Designing a minibinder against ubiquitin-conjugating enzyme E2 W

A phenylalanine on a surface loop is the landmark of this site on the target, ubiquitin-conjugating enzyme E2 W. Nearby lie a loop carrying serine, proline and alanine, and a helix bearing positively charged side chains.

Target sequence: MASMQKRLQKELLALQNDPPPGMTLNEKSVQNSITQWIVDMEGAPGTLYEGEKFQLLFKFSSRYPFDSPQVMFTGDNIPVHPHVYSNGHICLSILTEDWSPALSVQSVCLSIISMLSSCKEKRRPPDNSFYVRTCNKNPKKTKWWYHDDTC

Starting binder, 65 residues: MKEISLEEFKKLLLEYAEKSGEWKEIMEFIRLLEEAAKKYSKEENIIIRNMYLDDIEEFLDKVNN

The two are predicted to dock like this:
Amino acid sequence: MASMQKRLQKELLALQNDPPPGMTLNEKSVQNSITQWIVDMEGAPGTLYEGEKFQLLFKFSSRYPFDSPQVMFTGDNIPVHPHVYSNGHICLSILTEDWSPALSVQSVCLSIISMLSSCKEKRRPPDNSFYVRTCNKNPKKTKWWYHDDTC
Amino acid sequence: MKEISLEEFKKLLLEYAEKSGEWKEIMEFIRLLEEAAKKYSKEENIIIRNMYLDDIEEFLDKVNN
């Protein structure tokens, strides 16, 4: 427990002092709970998401960093993307099978902005309606269905 | 970054548990580190251990002095 809190404190400071471009930790969210963070982000210039603002919700289990963080888009503006479901769940392999305890929140944030920035067409995943109706609220349980090769 | 082995790191963690009283938490952390040693590369495990090493050594230095 103390070791996990120290890891989160160090990552919190790193994110505050050197945030990824277009991203800002919501400091009020951390004051309420160090295990649940909101990161505000803006779409990168020159991308389909330029000027759009999104929020990421991070939740950390007591086993972090050995368990991956739960990460999803939240709030009123969830980006339209082939790997982002309308409920905010994200199909990204480093959040599930490719997670490593050597990765960080900053690594995840950089991966998400890279995912958005590489988008060539704004659309929902083809199975969006089915997924949203049937998925667990915990996005880590969604890899089970059909995304092993496409994410 | 220090080149610390699993066994060397576990020795520090056991001393930490003795001095802090945090036996339950440290034994679980050791179990997770043992699983990580089997699952991830040597380089990844060095990174993982170094994320905590300074804090552990700082605590032990304070309680031993």

The binder meets that phenylalanine, target Phe66, and its surroundings mainly through helices 2 and 3. Every structure and binding outcome here is predicted by computer rather than measured. Each change is made on the best design so far and compared with it.

1. Problem: Binder Met51, in helix 3, rests against target Arg7 and Ala102 and has a backbone hydrogen bond to target Lys10. If M51Y is made, would you expect a stronger or weaker binder? Solution: Much weaker, by prediction. No reliable bound arrangement emerges. In these surroundings, a rigid ring may be harder to seat than flexible methionine.

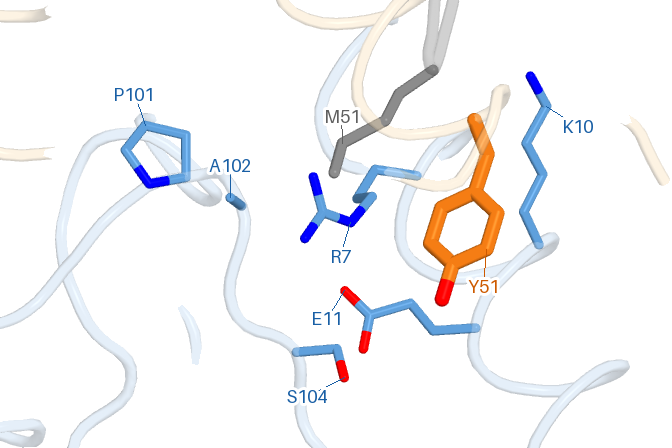
M51Y near target Arg7, Lys10 and Ala102, with the old side chain gray, the new one orange and target residues blue. Only one of the repeated predictions is pictured each time, with dashes for its possible hydrogen bonds; the text goes by what most predictions agree on, which may be fewer bonds.

2. Problem: M51F replaces the same methionine, beside target Arg7 and Ala102, with a ring lacking tyrosine's hydroxyl. Does this hurt or help predicted binding? Solution: It hurts. The binder's placement is again uncertain. Since both rings do poorly in the starting sequence, shape seems a likelier cause than the hydroxyl.

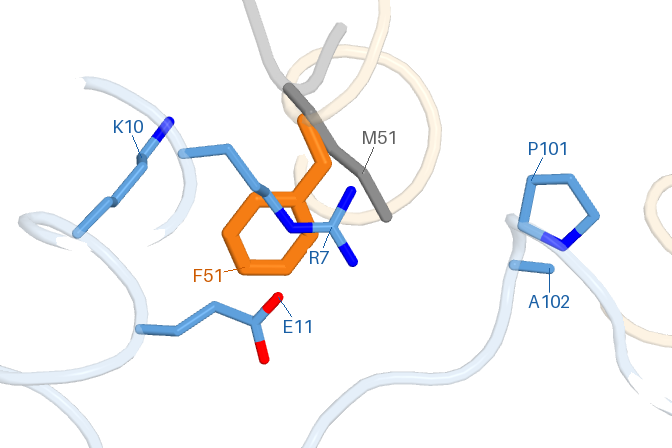
M51F with target Arg7, Lys10 and Ala102.

3. Problem: Binder Glu44, in helix 3, hydrogen-bonds to target Ser100 and touches target Ala102. Were the binder to carry E44R, how would it fare? Solution: Likely worse than the starting design, which stays. The complex cannot be modelled with confidence. Arginine is longer, oppositely charged and a hydrogen-bond donor, so it probably cannot reproduce glutamate's bond to the serine.

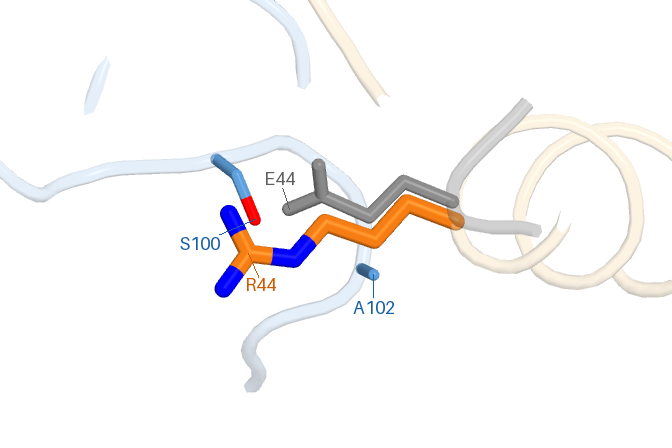
E44R with target Ser100 and Ala102.

4. Problem: Binder Ile47, in helix 3, lies against target Ala102. With I47K, would you call the binder stronger or weaker? Solution: Much stronger in the prediction, and I47K is carried forward. Lysine keeps the Ala102 contact. Binder Glu25 and Tyr52 gain hydrogen bonds to the backbones of target Met1 and Ser3 respectively, and Tyr52 reaches target Lys6, while binder Met51 loses its backbone bond. Lysine may suit a partly exposed position, with its stem against the target and its charge in water, though that does not explain the distant gains.

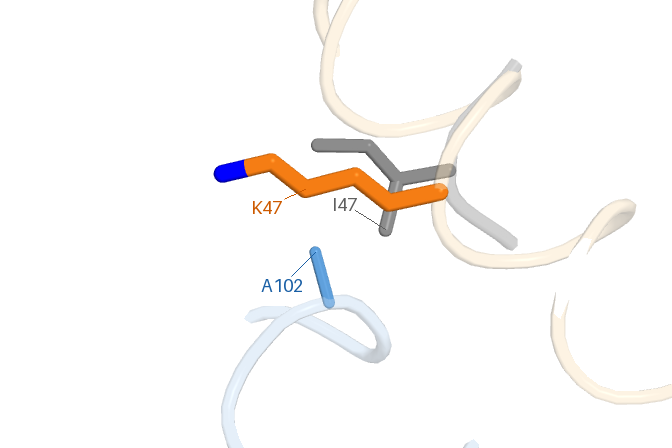
I47K beside target Ala102.

5. Problem: Binder Leu13, in helix 1, only grazes target Met1. Does L13H hurt or help predicted binding? Solution: Neither, and it is not kept. Histidine makes no lasting target contact. Binder Tyr16 gains a hydrogen bond and Glu22 a salt bridge to target Lys6, and binder Glu35 pairs with target Arg63. Meanwhile, binder Tyr16, Glu25 and Ile26 lose contacts with target Met1. The gains and losses may cancel.

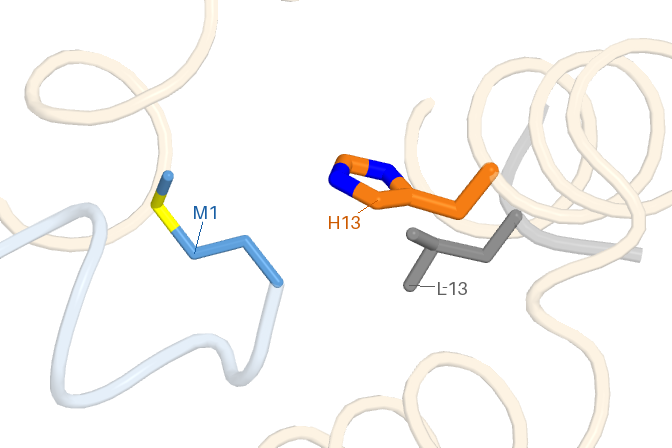
L13H near target Met1.

6. Problem: Binder Ala36, in helix 2, sits against target Phe66. How would a binder carrying A36V fare relative to the best design so far? Solution: Likely far worse. Valine still touches Phe66 and binder Met51 regains its backbone bond, but binder Tyr52 loses its bond to target Ser3 and its contact with target Lys6. The bulkier, branched side chain may nudge the binder out of position.

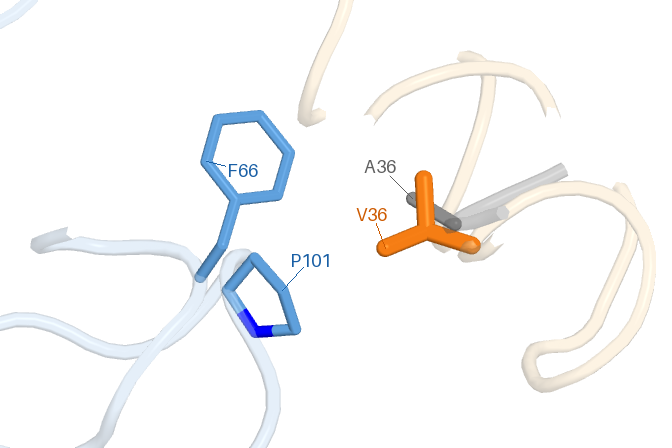
A36V with target Phe66 and Pro101.

7. Problem: L13T puts threonine in place of binder Leu13, the helix 1 residue that brushes target Met1. Would you expect a stronger or weaker binder? Solution: Much weaker, as computed. Threonine has no stable target contact, binder Glu25 loses its bond to Met1, and binder Leu33 leaves target Phe66. Since histidine is tolerated here, threonine's small, branched shape may be disturbing the binder's own packing.

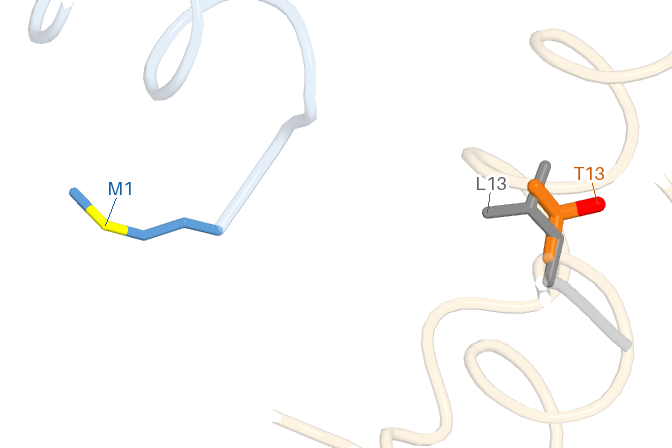
L13T near target Met1.

8. Problem: Binder Leu32, in helix 2, leans on target Phe66. Does L32F hurt or help? Solution: It is predicted to hurt binding badly. No dependable placement is found. Aromatic rings can pack well together, but this spot may lack room for a larger side chain.

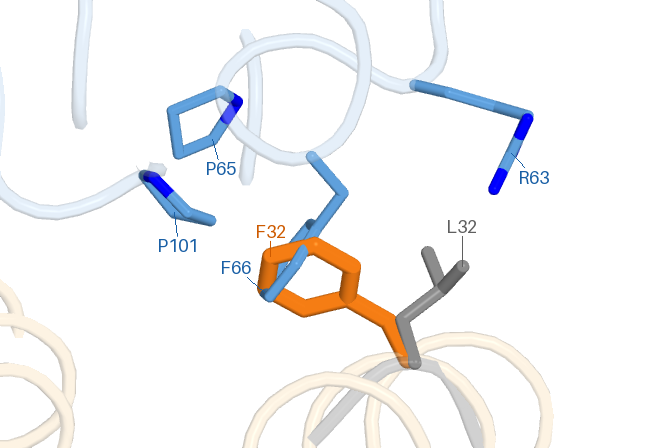
L32F laid onto the earlier design's pose, with target Arg63, Pro65, Phe66 and Pro101.

9. Problem: Binder Ile48, in helix 3, nestles among target Phe66, Pro101 and Ala102. Were the binder to carry I48F, how would it fare? Solution: Likely far worse than the best design so far. The bound structure is uncertain. Isoleucine spans both target loops, and a ring probably overfills the space between them.

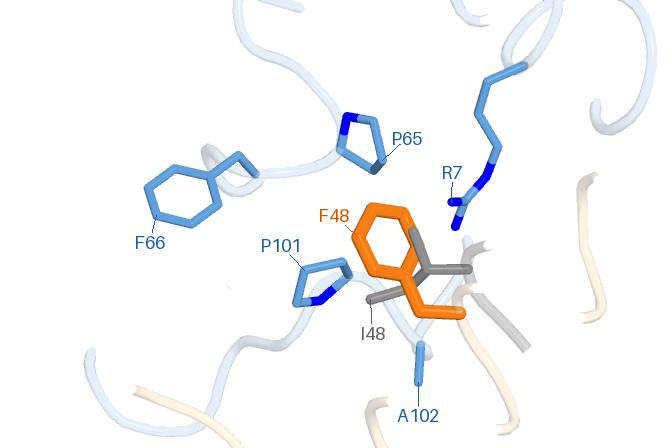
I48F with target Phe66, Pro101 and Ala102.

10. Problem: Binder Leu33, in helix 2, also touches target Phe66. If L33M is made, is the binder stronger or weaker? Solution: Much weaker, by prediction. Methionine still reaches Phe66, but binder Ala36 and Ile48 lose contact with it, and binder Tyr52 loses its bond to target Ser3. The longer chain may hold the ring away from its other partners.

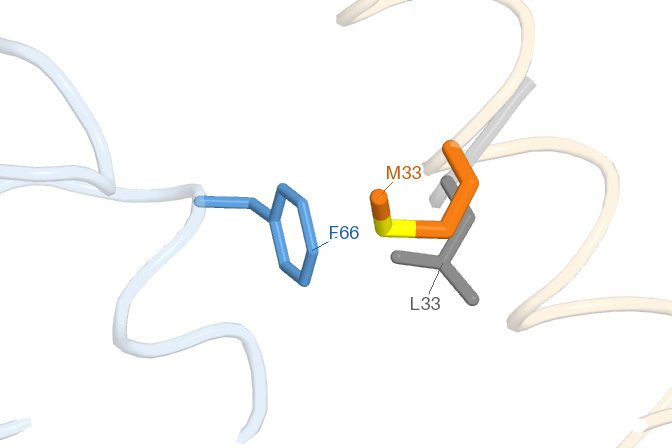
L33M beside target Phe66.

11. Problem: Binder Phe29, in helix 2, now contacts target Met1, Ser3 and Phe66. Does F29M hurt or help predicted binding? Solution: It hurts greatly. The binder finds no clear position on the target. A broad ring may link the start of the target chain to Phe66 in a way slender methionine cannot.

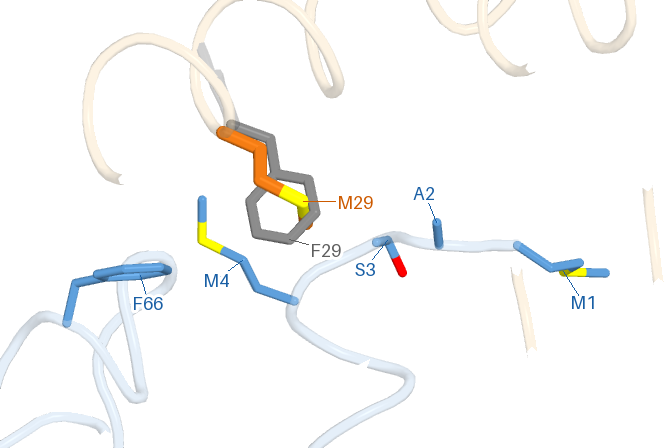
F29M with target Met1, Ser3 and Phe66.

12. Problem: Binder Glu25, in helix 2, hydrogen-bonds to the backbone of target Met1. How would the binder fare with E25R? Solution: Likely far worse than the best design so far. There is no trustworthy complex to inspect. The reversed charge may be unwelcome near the target's amino terminus and positively charged helix.

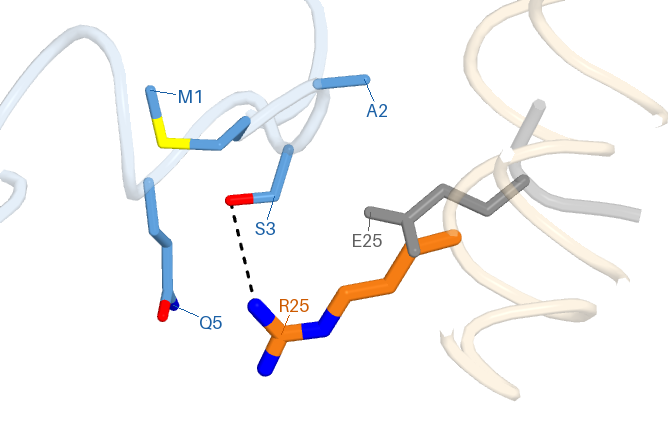
E25R with target Met1, Ala2, Ser3 and Gln5.

13. Problem: Binder Ile26, in helix 2, rests on target Met1. Would I26T give a stronger or weaker binder? Solution: A much weaker one, as modelled. Threonine holds no consistent target contact. Binder Glu25 loses its bond to Met1, and binder Tyr52 loses its bond to target Ser3 and its contact with target Lys6. Isoleucine's nonpolar bulk probably steadies this end of the interface.

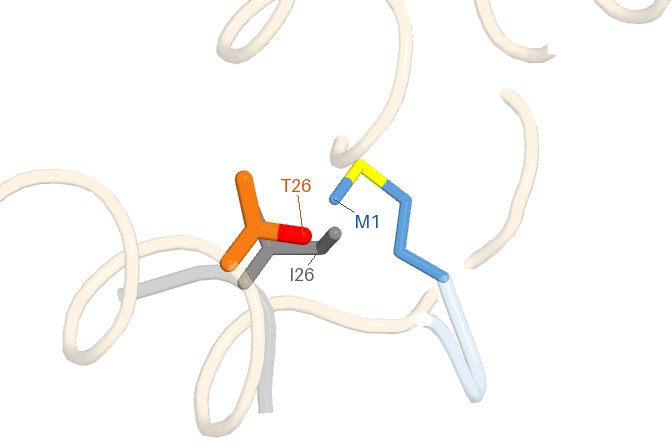
I26T near target Met1.

14. Problem: L32D replaces binder Leu32, against target Phe66, with a short acidic side chain. Does this hurt or help predicted binding? Solution: It helps, and L32D is carried forward with I47K. Aspartate still touches Phe66 and forms a salt bridge with target Arg63, although binder Glu25 loses its bond to target Met1. Taken with L32F, this suggests that the position rewards a compact, complementary charge over added bulk.

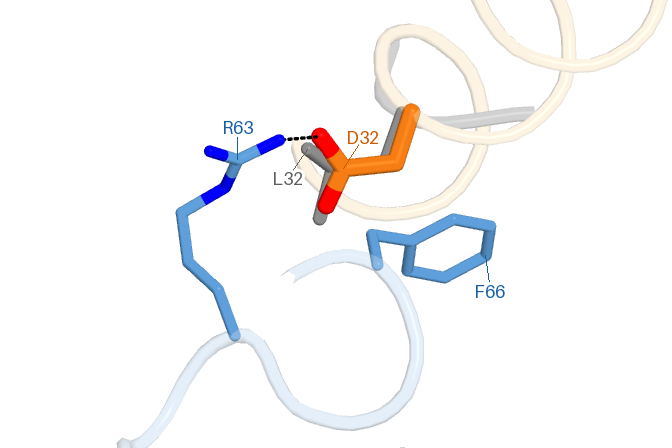
L32D with target Arg63 and Phe66.

15. Problem: Binder Asp55, in helix 3, forms a salt bridge with target Lys10. Were the binder to carry D55Q, how would it fare? Solution: Likely far worse than the best design so far. The binding geometry is unresolved. Neutral glutamine cannot form a salt bridge, so the lost charge pair is a plausible cause.

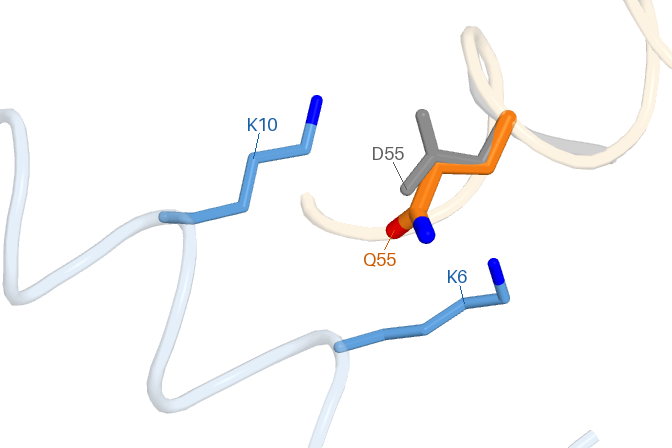
D55Q laid onto the earlier design's pose, with target Lys6 and Lys10.

16. Problem: In the binder carrying I47K and L32D, Met51 of helix 3 lies against target Arg7. If M51Y is made here, would you expect a stronger or weaker binder? Solution: Stronger, by prediction, and the change is kept. Tyrosine also lies against Arg7, where a ring could interact favorably with the flat, charged end of arginine. The same change does far worse in design 1, so I47K, L32D or both may let the ring settle, though the contacts do not show how.

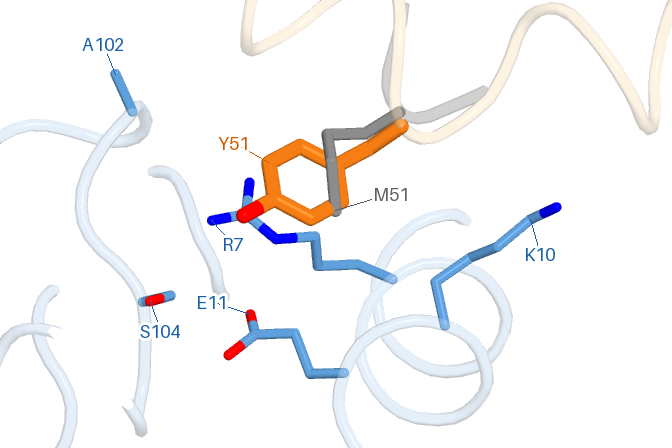
M51Y with target Arg7, Lys10 and Glu11.

The best design overall carries I47K, L32D and M51Y. It is predicted to bind far better than the starting design, and its interface is modelled with confidence.

Final sequence: MKEISLEEFKKLLLEYAEKSGEWKEIMEFIRDLEEAAKKYSKEENIKIRNYYLDDIEEFLDKVNN

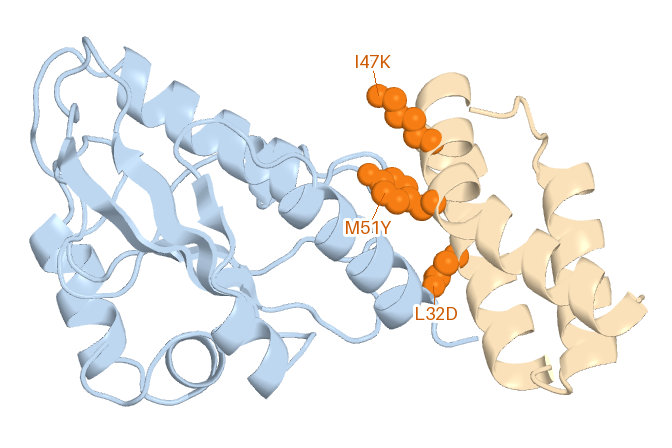
The whole final complex, with the target pale blue, the binder pale orange and the side chains changed by L32D, I47K and M51Y as orange spheres.

The predictions favor a closely fitted nonpolar cluster around target Phe66: an aromatic ring at binder position 29, leucine at 33, a small alanine at 36 and isoleucine at 48. Around that cluster they favor acids facing the target's positive charges, with binder Asp32 at target Arg63 and binder Asp55 at target Lys10.

Along the target's other loop, they favor a hydrogen-bond acceptor, binder Glu44, at target Ser100, and lysine over isoleucine at binder position 47. Toward the start of the target chain, they favor nonpolar bulk at binder position 26 and designs in which binder Tyr52 keeps its bond to target Ser3. Binder Tyr51 against target Arg7 is favored only in the design already carrying I47K and L32D.

The predictions argue against extra bulk at binder positions 32, 36 and 48, methionine at 29 or 33, threonine at 13 or 26, arginine at 25 or 44, and neutral glutamine at 55.